Biochemist: The target is a bacterial nucleoside 2-deoxyribosyltransferase: MTYIEALTEFDGPGSSVFLAGGISGTFDWQADVIARLADLPLAILNPRRRNFPMDDPSAAHAQIAWEFQHLQRATAVLFWFPPETLCPIALYELGGRAQIREQPLFVGTHPDYARKLDVEVQLKLARPEVAVVSTTEALAGQVRAWIAGWLKPQE

The starting binder is a nanobody, numbered sequentially along its chain: QVQLVESGGGLVQAGGSLRLSCAASGYIDPGRAMGWFRQAPGKEREGVAAMLRRSGATLYADSVKGRFTISRDKGKNTVYLQMDSLKPEDTATYYCAAVRLGVPRREDDHWGQGTQVTVSS

Folding the sequences together gives this model.
């Protein structure tokens, strides 16, 4: 696994997965997903930074630009909607990514996520092949199955 | 009716290079990526490389990463596989395919007829 954190550029060959969803005020679910995928031959694009420069006024602009570019560059996008926060920017991003049908999409919502029904109904209509799951474990399992299924024929 | 036609296969010495081409015709659903699979005698067909048509994002098998490069022409109707540093274990029939990457292989996937690549020691 290759780990890429914002604001490091990734434009290399090979599979990549962008980890979209809650950051501020949430459990670090990105770390959990990363640990579950560590053995796979893919790059993880993580917008959650260990050392965000809180006293740099340009930091938000740089972060937003990096996220915009890497959401488009990634082979696949993974969304997690946690129970702690609404994640309005993640909902905005999901709306856009759902319309890019060729880009693999993995979506999970905690059972207590406030807009769970909106996510499920909208995705059923826009991307009926995407099964919304309720745990980060199941979500990481979908990525693992995707890598295995693409590389080898159905058993 | 989708047709995928491969070319560029052949016999090459280990360490050598080949470039495969795949010409696509007909309507391919926007949800499908273009890619390459291979099948050696007595083995299951396996994915080699794939590319999202809109973004150009790529997916590679670990065994070919750094040696093989998938690319496309400006019209995006032709996909290429540049194969460098070839090894005898790369010997296989190579198939062009149009497939959905987010799901397991399906009956409605599109496949070419295949082109033989043989790498001699």
């Amino acid at each position: 696994m290759t780990y890429i954190e914002a604001l490091t550029e990734f434009d290399g060959p090979g599979s990549s997965v962008f980890l979209a969803g809650g950051i501020s005020g949430t459990f670090d679910w990105q770390a959990d997903v990363i640990a579950r995928l560590a053995d796979l031959p893919l790059a993880i694009l993580n917008p959650r930074r260990r050392n965000f420069p809180m006293d740099d006024p340009s930091a938000a602009h740089a972060q937003i630009a990096w996220e915009f570019q890497h959401l488009q560059r990634a082979t696949a996008v993974l969304f997690w909607f946690p129970p702690e926060t609404l994640c309005p920017i993640a909902l905005y991003e999901l709306g856009g990514r759902a319309q890019i049908r060729e880009q693999p999409l993995f979506v999970g919502t905690h059972p207590d996520y406030a807009r769970k029904l909106d996510v499920e109904v909208q995705l059923k209509l826009a991307r009926p092949e995407v099964a919304v799951v309720s745990t980060t474990e199941a979500l990481a399992g979908q990525v693992r199955a995707w890598i295995a299924g693409w590389l080898k024929p159905q058993e | 009716q989708v047709q995928l036609v491969e070319s560029g296969g052949g016999l090459v010495q280990a360490g050598g290079s080949l470039r495969l081409s795949c010409a696509a015709s007909g309507y391919i659903d926007p949800g499908r990526a273009m890619g390459w699979f291979r099948q050696a005698p007595g083995k299951e067909r396996e994915g080699v490389a794939a590319m999202l048509r809109r973004s150009g994002a790529t997916l590679y098998a670990d065994s070919v990463k750094g040696r093989f490069t998938i690319s496309r022409d400006k019209g995006k109707n032709t996909v290429y596989l540049q194969m460098d540093s070839l090894k005898p274990e790369d010997t296989a029939t190579y198939y062009c395919a149009a497939v959905r990457l987010g799901v397991p292989r399906r009956e409605d996937d599109h496949w070419g007829q295949g082109t033989q690549v043989t790498v001699s020691s």

What does the site look like?

Structural biologist: The target offers a loop containing Ile100, Arg101, Glu102 and Gln103, a nearby loop with Thr75, and a helix bearing Trp146 and Trp150 that leads into the C-terminal tail. The binder's CDR1 and CDR2 meet the first loop, CDR2 also reaches Thr75 and the tryptophans, and CDR3 and the framework touch the helix and tail. Plausible as they may be, all structures and binding effects here are computed, not measured.

Biochemist: Take the substitution L52N, with the starting design as the parent.

Structural biologist: Leu52 in CDR2 rests against the target's Thr75, Glu102 and Gln103. The variant comes out behind in the prediction, with no reliable pose. A smaller, polar amide probably replaces leucine's packing poorly.

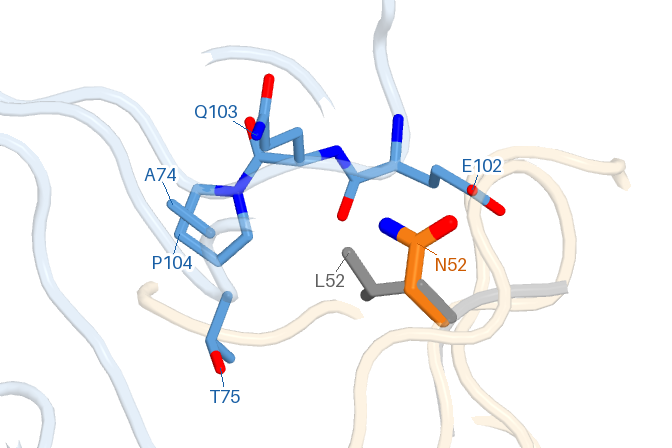
L52N overlaid on the parent's pose, with the old side chain gray, the new one orange and target residues, including Thr75, Glu102 and Gln103, blue. Only one of the repeated predictions is pictured each time, with dashes for its possible hydrogen bonds; the text counts only contacts that most of the models share.

Biochemist: What about R53F, next door?

Structural biologist: Arg53 makes a backbone hydrogen bond to the target's Glu102. Phenylalanine is predicted to weaken binding greatly, and the model cannot place the binder with confidence. A positive, flexible side chain may suit this acidic neighbor better than a ring.

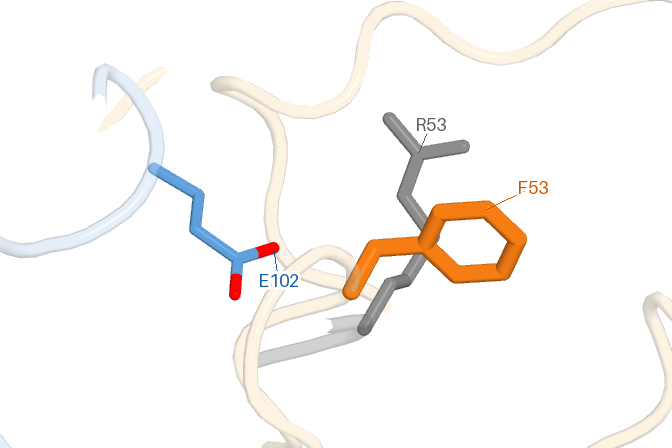
R53F overlaid on the parent's pose, beside target Glu102.

Biochemist: And P30S with R54D?

Structural biologist: Pro30 in CDR1 grazes the target's Arg101 and Glu102, while Arg54 in CDR2 lies against Ile100 and makes a backbone hydrogen bond to Glu102. The predicted effect is strongly negative, leaving the pose uncertain. Aspartate could repel Glu102, or losing proline could loosen CDR1; the pair doesn't separate these.

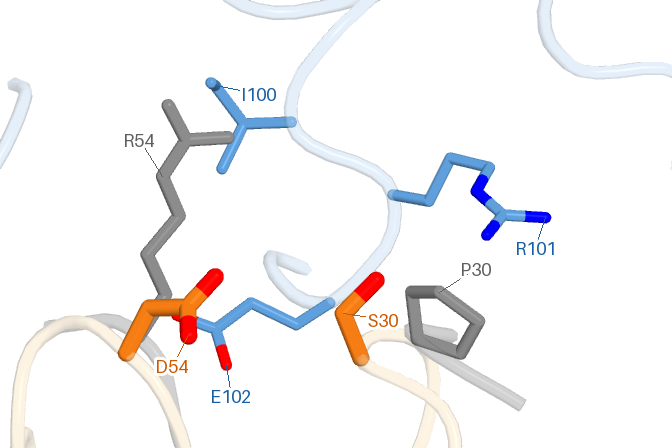
P30S and R54D with target Ile100, Arg101 and Glu102.

Biochemist: What does L101Y do in CDR3?

Structural biologist: The binder's Leu101 has a backbone hydrogen bond to the target's Trp146. Tyrosine is predicted to be very harmful, and no dependable pose emerges. It could in principle make the same bond, so I suspect its side chain fits badly.

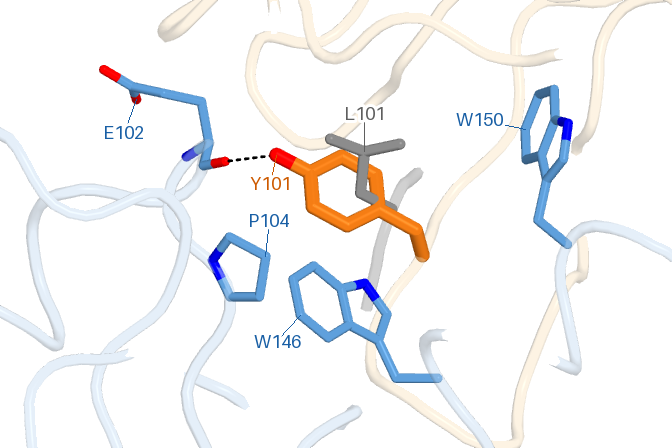
L101Y with target Pro104, Trp146 and Trp150.

Biochemist: Suppose L52H and R54K go in together.

Structural biologist: Leu52 sits on the target's Thr75, Glu102 and Gln103, and Arg54 contacts Ile100 and Glu102. This variant falls far behind in the prediction, without a settled placement. Lysine keeps the charge, so the trouble may be its different shape, histidine's polarity, or both.

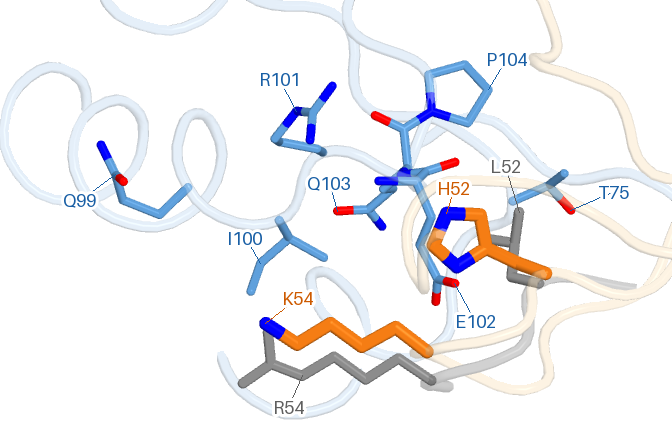
L52H and R54K overlaid on the parent's pose, near target Thr75, Ile100 and Glu102.

Biochemist: How about L52N combined with P104R?

Structural biologist: Leu52 has those same contacts, and the binder's Pro104 in CDR3 leans on the target's Gln154. The pair is predicted to diminish binding sharply, with no trustworthy pose. L52N alone costs less, which suggests that replacing the proline adds harm, perhaps by relaxing CDR3.

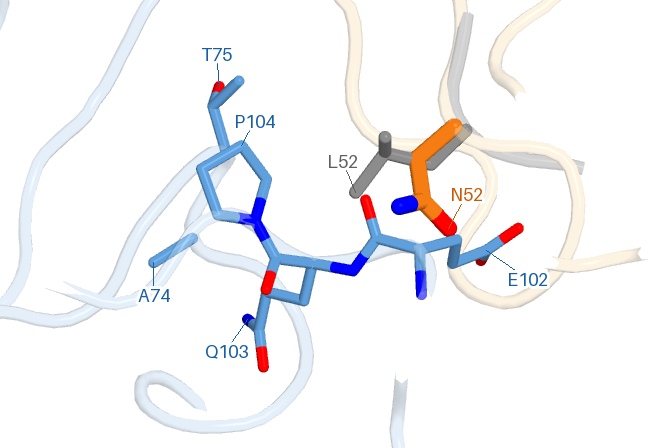
L52N overlaid on the parent's pose, near target Thr75, Glu102 and Gln103.

Biochemist: What happens with L101S?

Structural biologist: This again replaces the leucine that is hydrogen-bonded through the backbone to the target's Trp146. The predicted effect is heavily negative, and the pose is unresolved. With small serine and large tyrosine both faring badly, a medium-sized nonpolar side chain seems to suit the position.

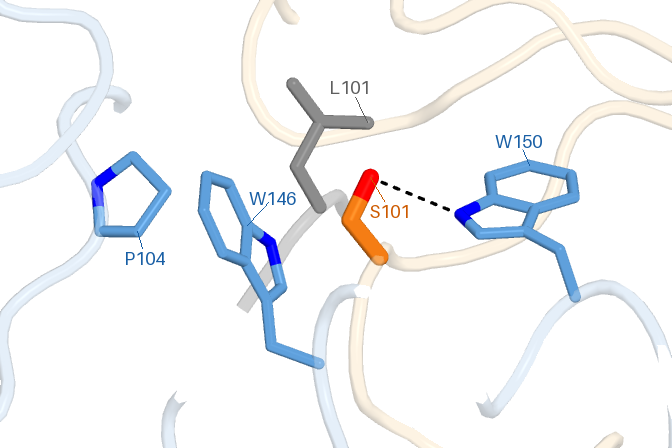
L101S with target Pro104, Trp146 and Trp150.

Biochemist: And A50F with S55Y, both in CDR2?

Structural biologist: Ala50 touches the target's Trp150, and Ser55 makes a backbone hydrogen bond to Glu102. Together the substitutions are predicted to be harmful, and the binder's placement becomes doubtful. Either ring might crowd a spot that a small residue fits.

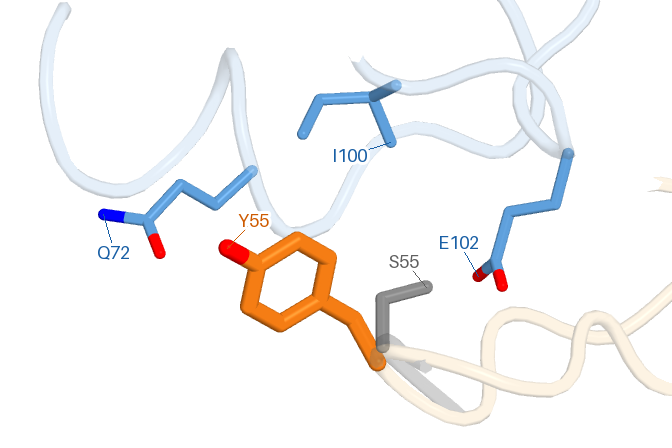
S55Y with target Gln72, Ile100 and Glu102.

Biochemist: How does L59V fare?

Structural biologist: Leu59 in CDR2 nestles against the target's Trp146 and Trp150. Valine comes out behind in the prediction and gives no firm pose. It is still hydrophobic, but being shorter and branched nearer the backbone, it probably reaches the rings less well.

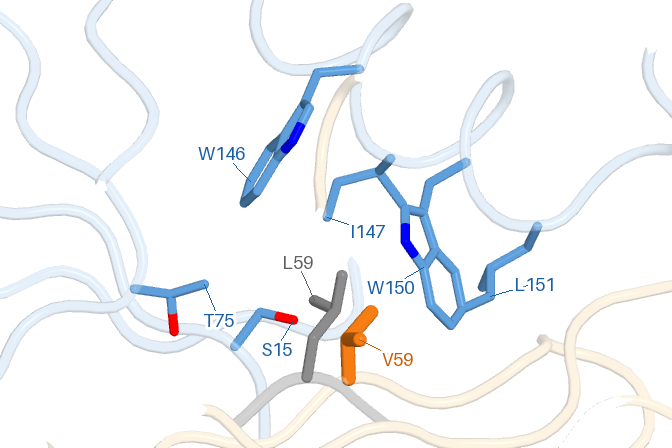
L59V with target Thr75, Trp146 and Trp150.

Biochemist: What about T58S with V103Q?

Structural biologist: Thr58 in CDR2 has a backbone hydrogen bond to the target's Thr75, and Val103 in CDR3 sits against Glu129. The pair is predicted to strengthen binding and becomes the parent. Ser58 only brushes the target's Pro13, Gly14, Ser15 and Thr75, while the binder's Gln103 packs against Trp146. Glutamine's longer reach may help, but neither substitution appears alone, so neither can take the credit.

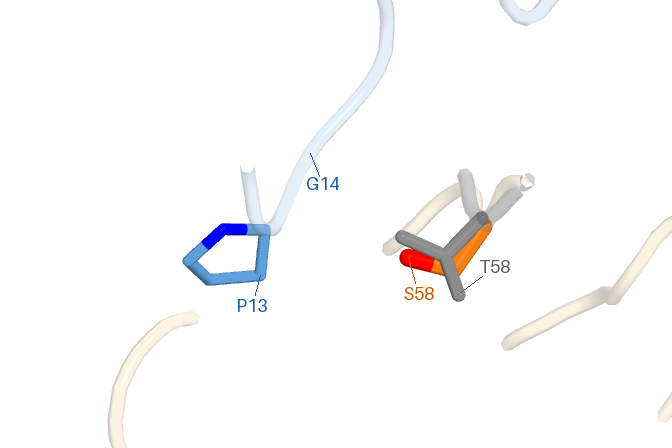
T58S with target Pro13 and Gly14.

Biochemist: On that parent, what do A57V and S58R do?

Structural biologist: Ala57 in CDR2 lightly touches the target's Arg73, Ala74 and Thr75, and Ser58 has the glancing contacts just described. They are predicted to weaken binding severely, and no convincing pose is found. Added bulk may push CDR2 away, or the new arginine may be repelled by the target's Arg73.

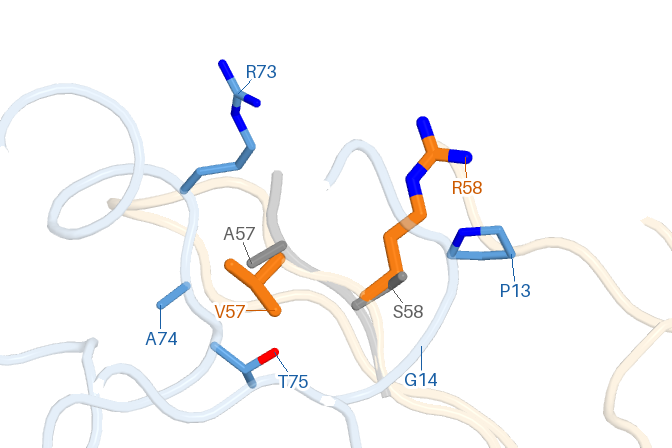
A57V and S58R overlaid on the parent's pose, near target Pro13, Arg73 and Thr75.

Biochemist: And L101Y in this background?

Structural biologist: Leu101 still has its backbone hydrogen bond to the target's Trp146. Tyrosine lands far behind in the prediction, again without a reliable pose. The new glutamine two residues along apparently does nothing to accommodate the ring.

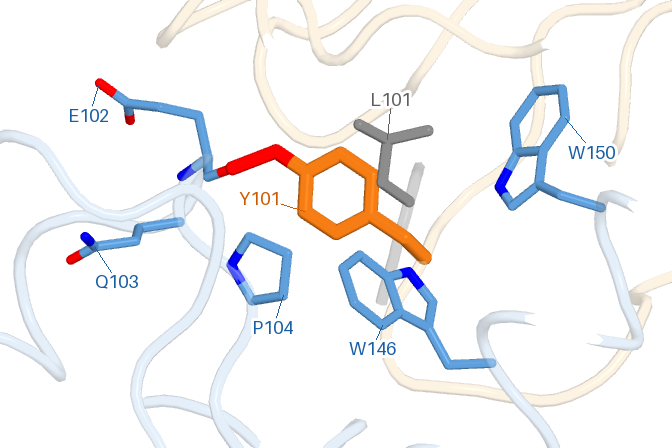
L101Y with target Gln103, Pro104, Trp146 and Trp150.

Biochemist: What does G102R do?

Structural biologist: Gly102 in CDR3 makes only faint contact with the target's Pro104 and Trp146. Arginine is predicted to boost binding greatly, and this variant becomes the parent. The new side chain packs against the target's Phe106. The binder's Gln103 also gains contact with Gln154, and its Pro104 with the target's Trp150 and Pro153. Arginine's long chain and flat tip suit an aromatic surface, and replacing flexible glycine may steady the whole loop.

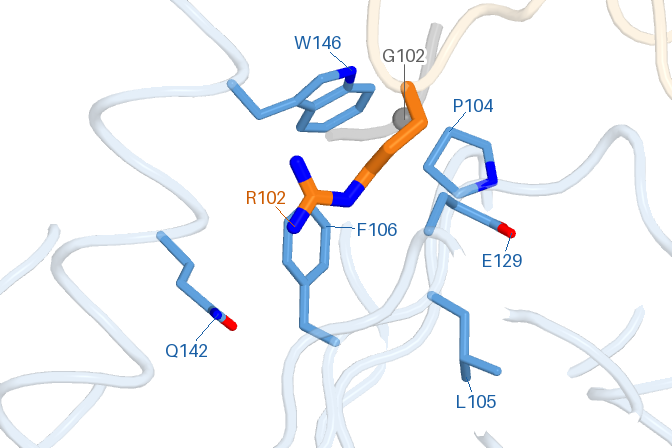
G102R with target Pro104, Phe106, Glu129 and Trp146.

Biochemist: What is the effect of R53H?

Structural biologist: Arg53 retains its backbone hydrogen bond to the target's Glu102. Histidine is predicted to be very harmful. That bond survives, and the binder's Arg54 gains packing on Glu102, but three links to the target disappear: Asp29's salt bridge with Arg101, Gln103's contact with Gln154, and Arg105's hydrogen bond to the Glu155 backbone. Like phenylalanine, histidine lacks arginine's reach and dependable charge, which may let the binder shift.

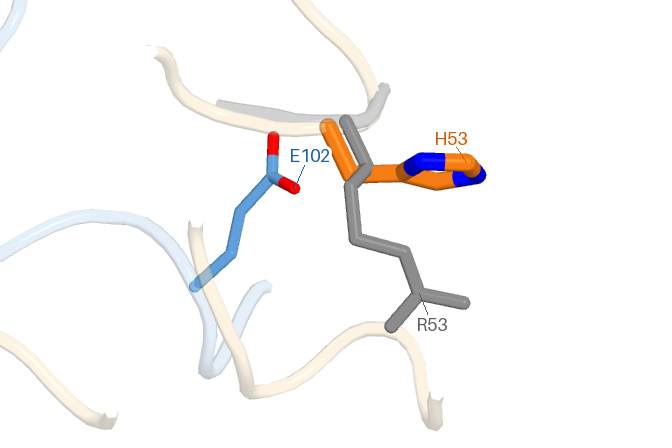
R53H beside target Glu102.

Biochemist: And L59F?

Structural biologist: In this parent, Leu59 fits among the target's Ser15, Thr75, Trp146 and Trp150. The predicted effect is strongly negative, with the pose left in doubt. Given the valine result, this looks like a hollow sized for leucine, where hydrophobicity alone is not enough.

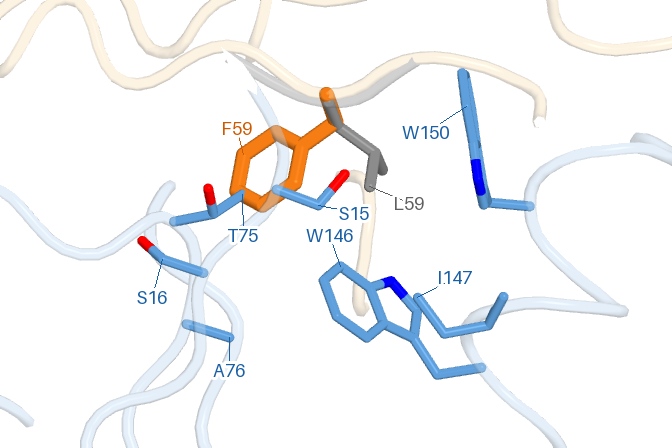
L59F overlaid on the parent's pose, among target Ser15, Thr75, Trp146 and Trp150.

Biochemist: How do L101K and R102L work together?

Structural biologist: Leu101 now rests on the target's Pro104 as well as bonding to Trp146, and Arg102 lies against Phe106. The variant is predicted to diminish binding drastically, and its placement is uncertain. Lysine brings charge to a nonpolar contact and leucine may fall short of Phe106, so either could be responsible.

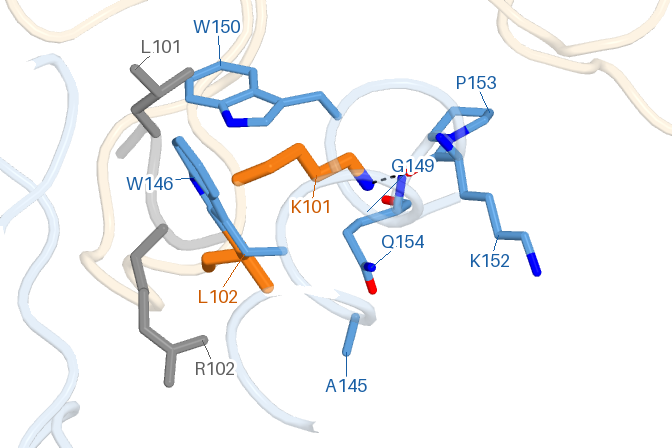
L101K and R102L with target Trp146, Trp150 and Pro153.

Biochemist: What about G31D with R32N in CDR1?

Structural biologist: Gly31 skims the target's Arg101 and Glu102, and Arg32 just reaches Glu102. The pair comes out behind in the prediction. Asp31 packs and forms a salt bridge with Arg101, but the binder's Asp29 loses its own bridge there, and Asn32 holds no stable contact. Elsewhere, the binder's Arg54 trades packing on Ile100 for Glu102, Ser55 gains a backbone hydrogen bond to Glu102, Arg102 picks up the target's Pro104, and Gln103 loses Gln154. One salt bridge seems merely to replace another, and these exchanges don't clearly explain the loss.

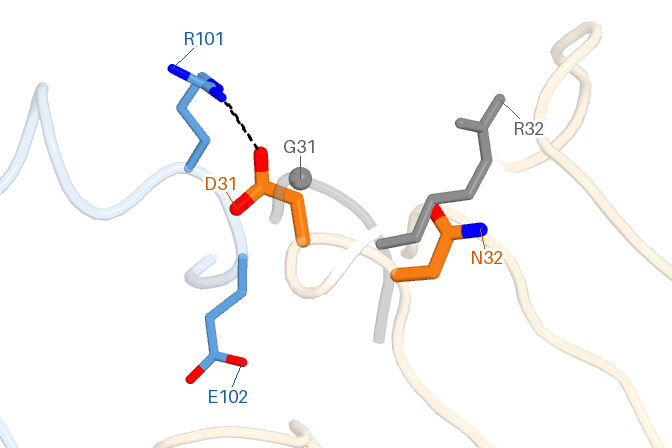
G31D and R32N with target Arg101 and Glu102.

Biochemist: And A33F?

Structural biologist: Ala33 in CDR1 is in slight contact with the target's Glu102. Phenylalanine is predicted to weaken binding greatly, yielding no credible pose. A light contact need not mean spare room, and the ring may collide with the target or the binder's own loops.

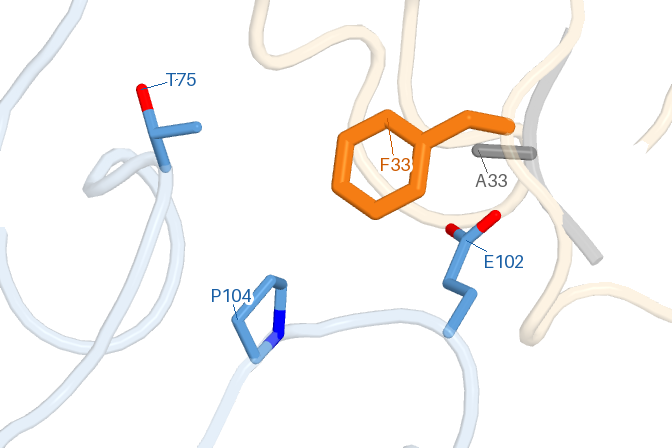
A33F overlaid on the parent's pose, near target Thr75, Glu102 and Pro104.

Biochemist: Which design is best overall?

Structural biologist: The one carrying T58S, G102R and V103Q, which comes out far ahead of the start in the prediction and has a confidently modelled interface. Its sequence is: QVQLVESGGGLVQAGGSLRLSCAASGYIDPGRAMGWFRQAPGKEREGVAAMLRRSGASLYADSVKGRFTISRDKGKNTVYLQMDSLKPEDTATYYCAAVRLRQPRREDDHWGQGTQVTVSS

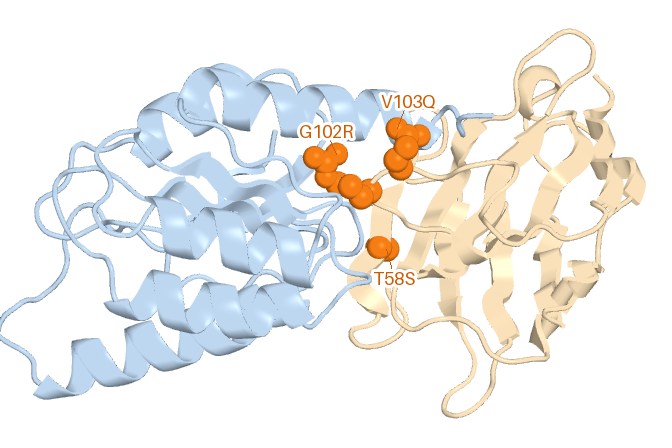
The final complex, with the target pale blue, the binder pale orange and side chains that differ from the start as orange spheres.

Biochemist: So what does this target want from a binder?

Structural biologist: The predictions favor leucines at binder positions 52, 59 and 101: the first against the target's Thr75, Glu102 and Gln103, the second against Trp146 and Trp150, and the third against Pro104 and Trp146. They favor arginine at 53 beside the target's Glu102, with less direct evidence for arginine at 54, and the modelled interface keeps Asp29 paired with the target's Arg101.

In CDR3, the clearest predicted gain is arginine at 102, reaching the target's Phe106. Glutamine at 103 is favored in combination with serine at 58. The binder's Gln103, Pro104, Arg105 and Arg106 then line the target's tail from Pro153 to Glu155, with Arg106 forming a salt bridge to Glu155.

The predictions argue against resizing those leucines or making them polar, putting a ring at 53, and enlarging Ala33. Added bulk at 50, 55, 57 and 58 also looks unfavorable, though that evidence comes only from paired substitutions.